User: The target is a HicB-like antitoxin domain protein: MKFPVVLHKDEGSDYGVIVPDVPGCFSAGFSVSQALDNVQEALALHFEGLVADGEALPQAQEVDVHVANPDYADGVWAVVEFDVTPYLGKAVRFNATLPENLLQRIDERVKRDHRYASRSGFLASAALRELAVAH

The starting design is an 85-residue minibinder: SGPFMELLMELMKEARKLLGERELEELYEISKKFARVLDVRFERLAAKLGSEEEKRELYQEVLEMFMFGFEYTLKVMKKKYRERQ

Backbone model:
Amino acid sequence: MKFPVVLHKDEGSDYGVIVPDVPGCFSAGFSVSQALDNVQEALALHFEGLVADGEALPQAQEVDVHVANPDYADGVWAVVEFDVTPYLGKAVRFNATLPENLLQRIDERVKRDHRYASRSGFLASAALRELAVAH
Amino acid sequence: SGPFMELLMELMKEARKLLGERELEELYEISKKFARVLDVRFERLAAKLGSEEEKRELYQEVLEMFMFGFEYTLKVMKKKYRERQ
Repeated sequence: MKFPVVLHKDEGSDYGVIVPDVPGCFSAGFSVSQALDNVQEALALHFEGLVADGEALPQAQEVDVHVANPDYADGVWAVVEFDVTPYLGKAVRFNATLPENLLQRIDERVKRDHRYASRSGFLASAALRELAVAH
Repeated sequence: SGPFMELLMELMKEARKLLGERELEELYEISKKFARVLDVRFERLAAKLGSEEEKRELYQEVLEMFMFGFEYTLKVMKKKYRERQ
């Protein structure tokens, strides 16, 4: 899932990071690269807490939704890829059929793209994107 | 409870004077998630340090991160409360 984040120059030389779609998720670092790396751990711990509390998981919106908000003025925007699959709950086995060529294309993508651990991981990510669409 | 959850509870006493009940509750719910994250991060990182001076320096860095998140959230809640009035 691709979360927009906004970096602010914090007290002294540190960067503060806000994740607009994930209230209460913040990070910091003394460089842009470190602040963005720290966002990954901040998101992981935040999502662990949401799961432990039985709360709904946040959905990422496009940066365009947030960029006009004056609360984020003077910030630098970035996009962080975060794998939400571990937080979706216990895996449930199900049966489905797909066209053979489509399934082969999925399996080839899973082999070459490290974001997907398995066929099931690919399908979960695709379903999340489709469920987030407002159309 | 960890040091950042305890700090949050102290800060909530002052925030009560600035907000309505709805915004105060939202501030707490958001801020406690962040405080819990920082208590875990502080504990994990501090366990790798040998000296009390290093642990105190780490605490100051994590405190600055906590105050960034809390002050930002408080600012948003104050704006929401003003606009709801």

How does it sit on the target?

Reply: The structures and binding effects here are all computed rather than measured, and may be mistaken. The binder uses its second and third helices. On helix 2, Ile30, Phe34 and Val37 rest against target Pro23, Phe26 and Leu45, while Lys33, Arg36 and Arg44 pair with acidic residues. On helix 3, Phe68 and Tyr72 cover target Ile18 and Phe26, Met65 meets target Ala28, and Lys79 pairs with target Asp71. This design is the reference until a variant outranks it.

User: What does the first step, Gly69Tyr, do?

Reply: It is predicted to impair binding. Gly69 on helix 3 only grazes target Phe26, and with tyrosine the model cannot place the binder reliably. There may be no room for a ring.

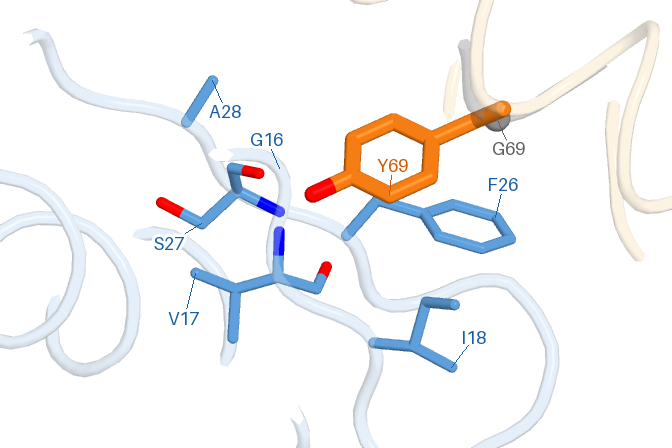
Gly69Tyr on the reference pose near target Ile18 and Phe26, with the old residue gray, the new one orange and target residues blue. Here and below, any dashes link polar atoms that lie close in one sampled model; a bond that most other predictions lack is treated as absent in the text.

User: And Ile30Phe?

Reply: Predicted binding is weaker. Ile30 lies against target Pro23, whereas the variant has no dependable pose. A rigid ring may fit this loop less easily.

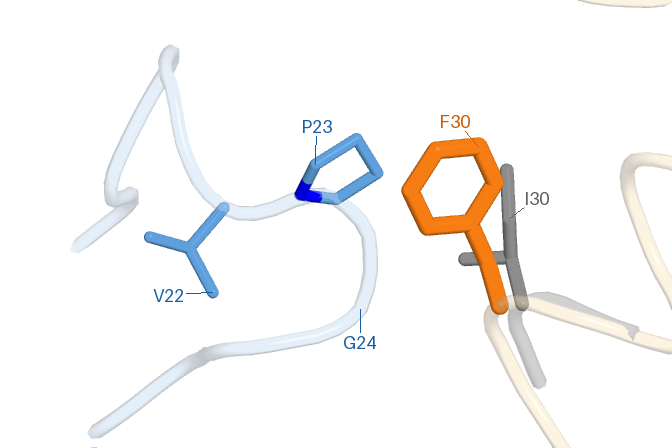
Ile30Phe on the reference pose, beside target Pro23 and Gly24.

User: What about Phe34Ile?

Reply: It is inferior by the score. The ring that meets target Phe26 gives way to a branched side chain, and the docking becomes uncertain. Hydrophobicity alone seems insufficient here.

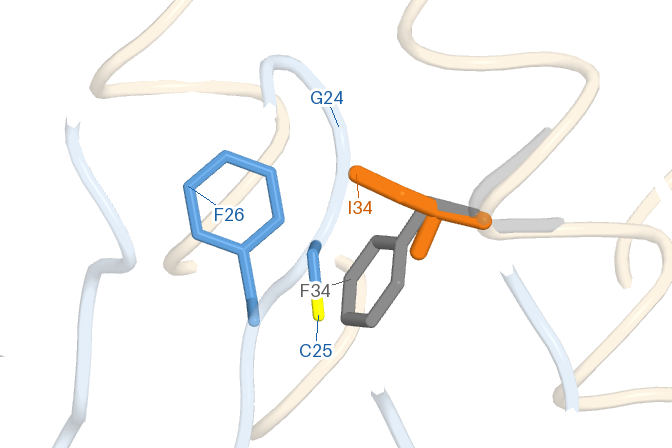
Phe34Ile on the reference pose, near target Gly24 and Phe26.

User: How does Arg44Pro/Tyr72Leu fare?

Reply: It is less likely to bind, by the model. It removes the arginine paired with target Glu41 and the ring covering target Ile18 and Phe26, and no clear pose emerges. Proline may also distort helix 2, but either edit could be responsible.

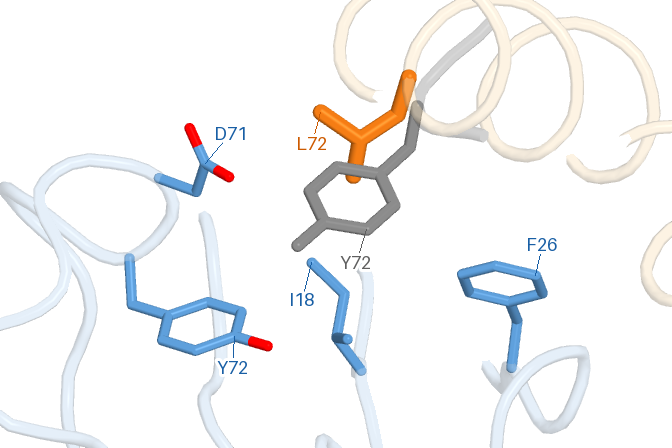
Tyr72Leu on the reference pose, near target Ile18 and Phe26.

User: And Tyr72Asp alone?

Reply: This is predicted to impair binding. The variant's placement is unresolved, but a short, charged side chain is probably a poor substitute for a ring against hydrophobic target Ile18 and Phe26.

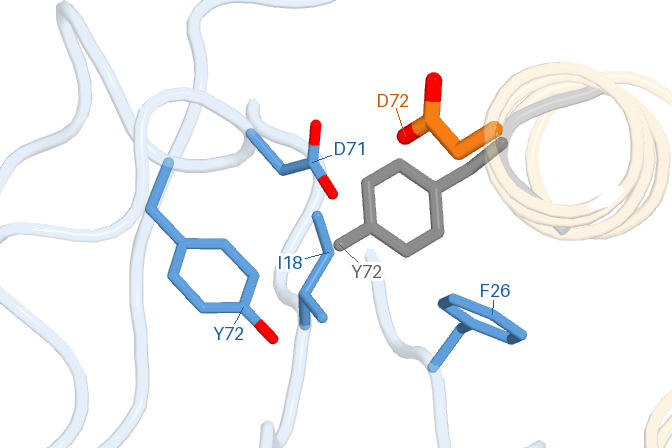
Tyr72Asp on the reference pose, near target Ile18, Phe26 and Asp71.

User: What happens with Arg36Gln/Gly69Tyr?

Reply: Predicted binding is weaker. Neutral glutamine cannot keep Arg36's salt bridge to target Asp53, and tyrosine again adds bulk near target Phe26. The pose is uncertain, and since Gly69Tyr is unfavorable alone, the glutamine's effect is unknown.

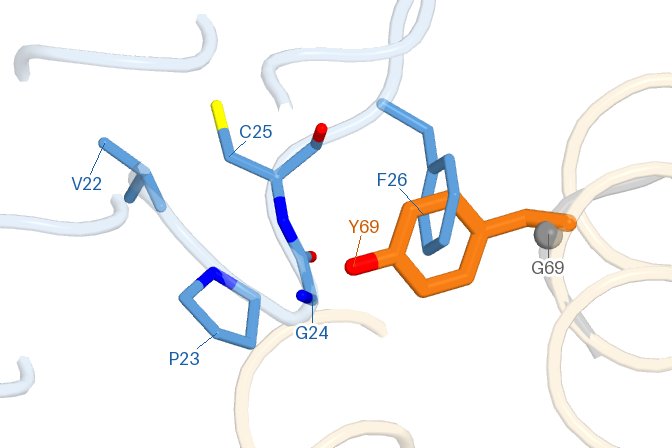
Gly69Tyr on the reference pose, beside target Val22 through Phe26.

User: What about Met65Val?

Reply: It is inferior by the score. Met65 reaches from helix 3 to Ala28 on a target strand. Valine is shorter and less suited to helices, which may be why the model finds no convincing arrangement.

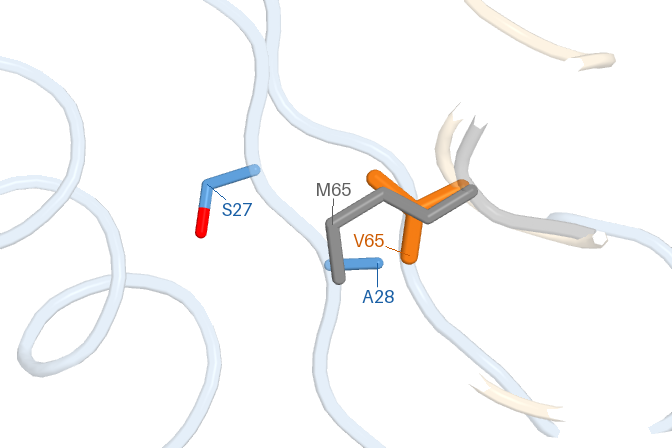
Met65Val on the reference pose, near target Ser27 and Ala28.

User: And Lys33Phe?

Reply: By the model, it is less likely to bind. Lys33 lays its chain along target His46 and Leu50 and pairs its charge with target Glu55. Phenylalanine cannot supply that charge, and its own contacts cannot be assigned with confidence.

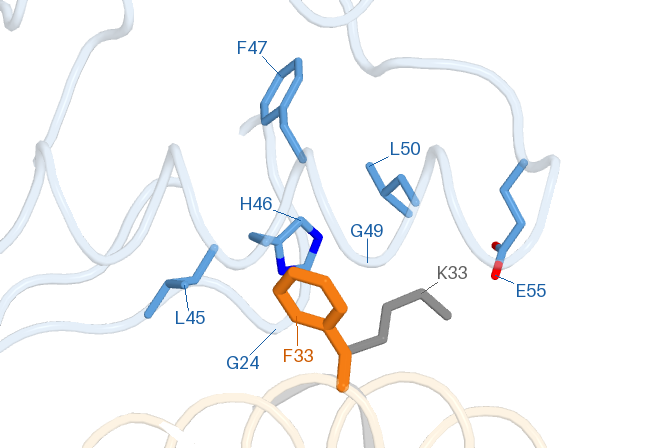
Lys33Phe on the reference pose, near target His46, Leu50 and Glu55.

User: What does Val37Trp/Val40Tyr do?

Reply: The pair is predicted to impair binding. Val37 sits against target Leu45, and Val40 just brushes it. Two large rings may crowd that target helix, though the pose is too uncertain to tell.

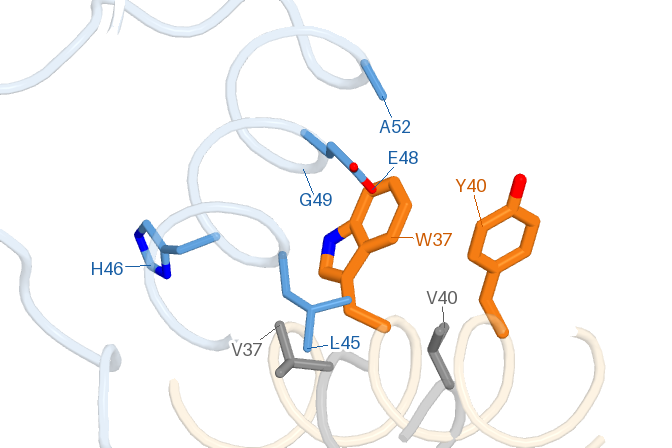
Val37Trp/Val40Tyr near target Leu45, His46 and Gly49.

User: How about Tyr72Ala/Lys79Asn?

Reply: Predicted binding is weaker, so the starting design remains the reference. Helix 3 gives up a ring on target Ile18 and Phe26 and a charge paired with target Asp71, and no reliable placement is found. Either loss could matter.

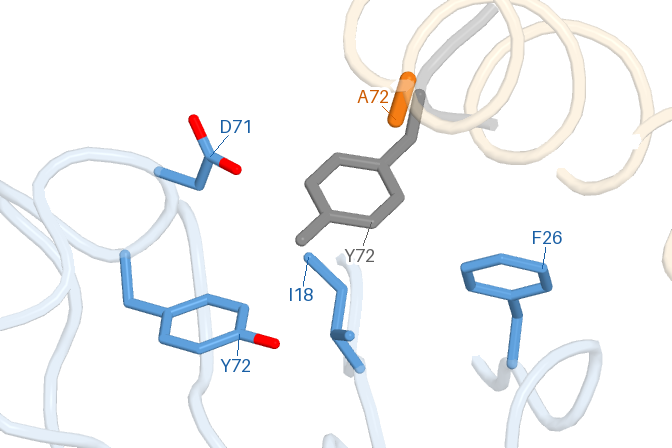
Tyr72Ala on the reference pose, near target Ile18, Phe26 and Asp71.

User: And Phe34Asn?

Reply: It is predicted to improve binding greatly and is carried into the reference. Asn34 still touches target Phe26. Elsewhere, binder Arg41 gains a hydrogen bond to target Asn38 and contact with target Glu41, and binder Met65 also reaches that asparagine. Given the isoleucine result, a compact polar residue may let the helices settle better than a hydrophobic one does.

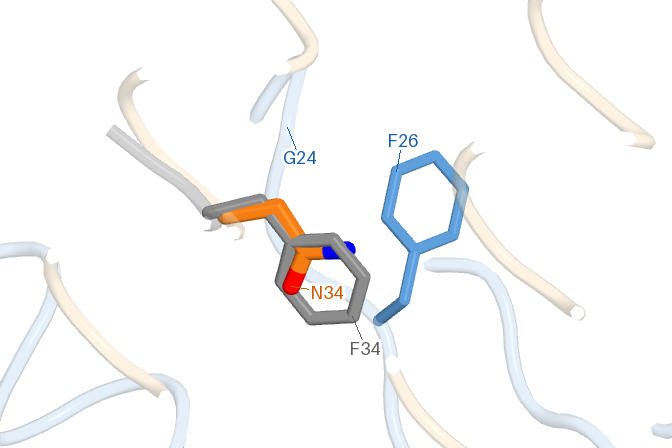
Phe34Asn beside target Gly24 and Phe26.

User: What does Tyr72Phe do on that background?

Reply: Predicted binding is stronger, and this edit is kept too. In the reference, binder Tyr72 contacts target Ile18, Phe26 and Tyr72 and hydrogen-bonds to the backbone of target Asp71. Phenylalanine loses that bond but lies against all of these residues, suggesting that the ring matters more than the hydroxyl. Binder Lys33 gains contact with target Leu50, while binder Met65 leaves target Asn38.

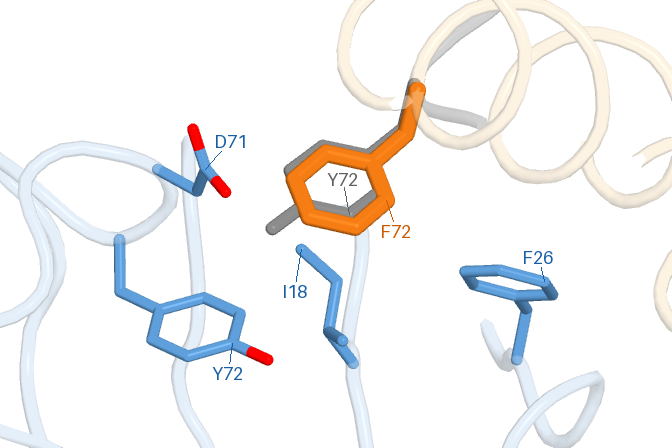
Tyr72Phe among target Ile18, Phe26, Asp71 and Tyr72.

User: What about Val40Ser?

Reply: It is far inferior by the score. Both residues only skim target Leu45. Binder Phe68 loses target Val17, while binder Arg44 gains a salt bridge to target Glu41. These contacts do not explain so large a drop, though serine may make helix 2 less stable.

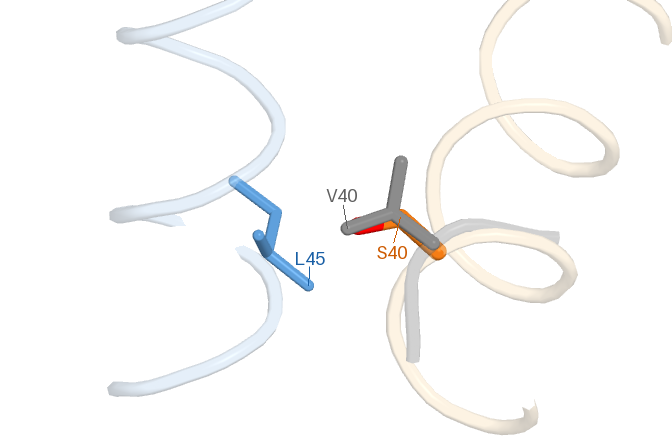
Val40Ser beside target Leu45.

User: And Arg41Met/Leu45Arg?

Reply: This variant is much more likely to bind, by the model, and becomes the reference. Binder Arg41's hydrogen bond to target Asn38 and salt bridge to target Glu41 pass to the new Arg45, a turn along helix 2, where leucine has no steady contact. Binder Met41 now nestles against target Glu41, Ala42 and Leu45. The pair seems to add nonpolar packing while preserving the polar links, so neither edit gets sole credit.

Other contacts rearrange too. Binder Ile30 moves from target Pro23 to Phe26, binder Asn34 and Met65 gain target Gly24 and Ser27 respectively, and binder Lys33 leaves target His46 and Leu50.

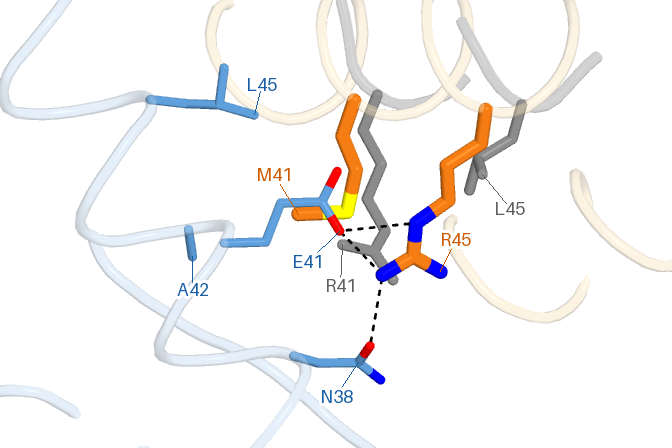
Arg41Met/Leu45Arg with target Asn38, Glu41, Ala42 and Leu45.

User: What does Glu64Lys do?

Reply: Predicted binding is about the same, and the reference stands. Glu64 on helix 3 sits near the like charge of target Asp14. Lysine removes that pairing but makes only glancing contact with target Ala28 and Phe30, so the repulsion appears to cost little.

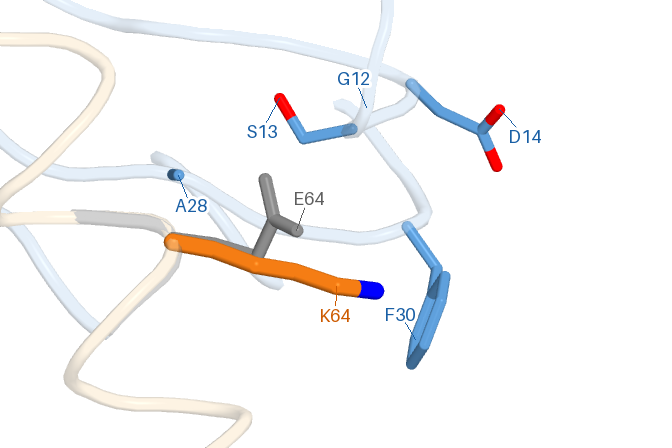
Glu64Lys near target Asp14, Ala28 and Phe30.

User: And Met9Glu/Leu11Lys?

Reply: It is roughly level by the score and is not kept. Both positions are on helix 1, with no lasting target contact before or after.

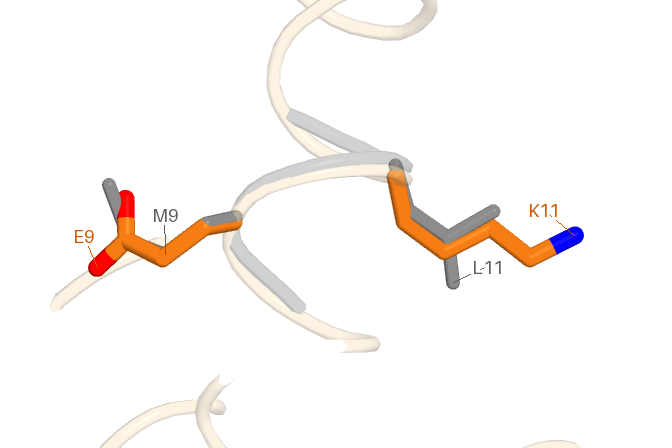
Met9Glu/Leu11Lys, with no target residue close enough to draw.

User: How does Phe72Ile fare?

Reply: It is predicted to impair binding severely. Binder Phe72 rests on target Ile18, Asp71 and Tyr72, but the pose shifts and isoleucine lands on target His46, Gly49 and Leu50. Binder Val40, Met41 and Arg45 lose their respective links to target Leu45, Ala42 and Asn38. The ring probably helps hold the whole binder in register.

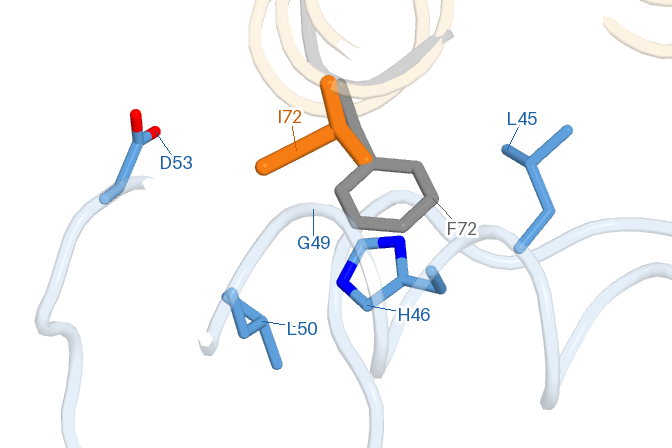
Phe72Ile near target His46, Gly49 and Leu50, with the old binder laid onto the new pose.

User: What about Arg22Glu/Glu64Lys?

Reply: Predicted binding is essentially unchanged, so neither edit is kept. Binder position 22 on helix 2 has no steady target contact either way. Lys64 now replaces the like-charge pairing with a salt bridge to target Asp14, yet this step shows no net benefit.

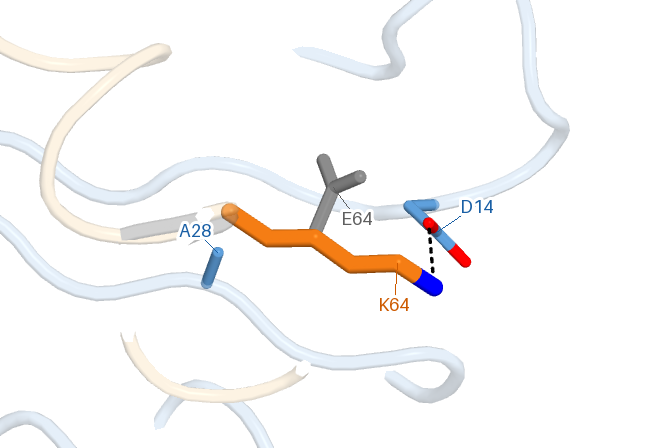
Glu64Lys with target Asp14 and Ala28.

User: And Arg36Tyr/Val37Leu?

Reply: Predicted binding is much weaker. Arg36's salt bridge to target Asp53 disappears, and tyrosine finds no stable partner. Leu37 keeps valine's contacts with target Leu45 and His46, while binder Asn34 loses target Gly24. The missing bridge is a plausible cause, but leucine's extra bulk could contribute.

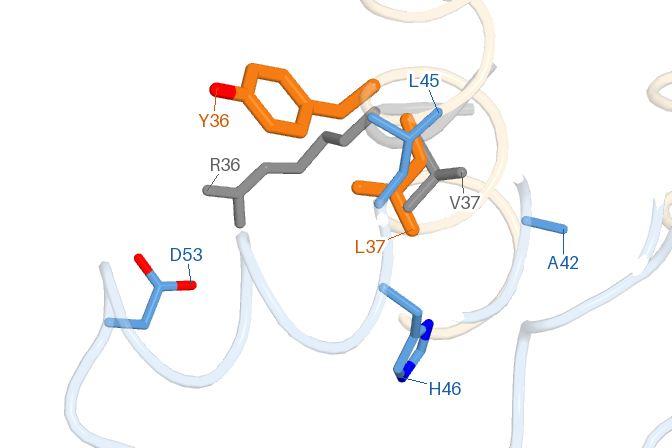
Arg36Tyr/Val37Leu near target Leu45, His46 and Asp53.

User: Which design is best overall?

Reply: The one carrying Phe34Asn/Arg41Met/Leu45Arg/Tyr72Phe, which has a confidently modelled interface and far stronger predicted binding than the start. Its sequence is: SGPFMELLMELMKEARKLLGERELEELYEISKKNARVLDVMFERRAAKLGSEEEKRELYQEVLEMFMFGFEFTLKVMKKKYRERQ

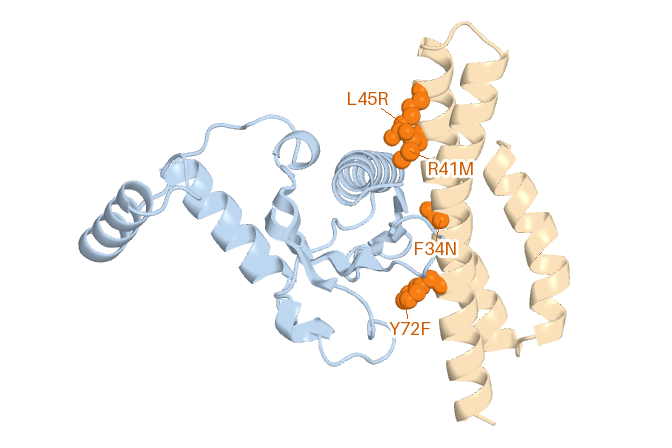
The final complex, with the target pale blue, the binder pale orange and side chains that differ from the start as orange spheres.

User: So what does this target want from a binder?

Reply: On helix 3, the predictions favor aromatic rings over the target surface around Ile18 and Phe26. Binder Phe68 supplies one, though it is never varied, and phenylalanine is the best residue tried at binder position 72. Alongside them, binder Met65 reaches target Ala28 and binder Lys79 pairs with target Asp71.

On helix 2, they favor a compact, polar Asn34 by target Gly24 and Phe26, and nonpolar Val37, Val40 and Met41 around target Leu45. Positive charges flank that patch, with binder Arg36, Arg44 and Arg45 facing target Asp53, Glu48 and Glu41, though no step isolates their contributions.

In the binder, the predictions argue against the rings tried at 30, 33 and 69, paired rings at 37 and 40, bulky hydrophobic residues at 34, serine at 40, valine at 65 and losing the ring at 72. The charge changes tried at 9, 11, 22 and 64 make little predicted difference.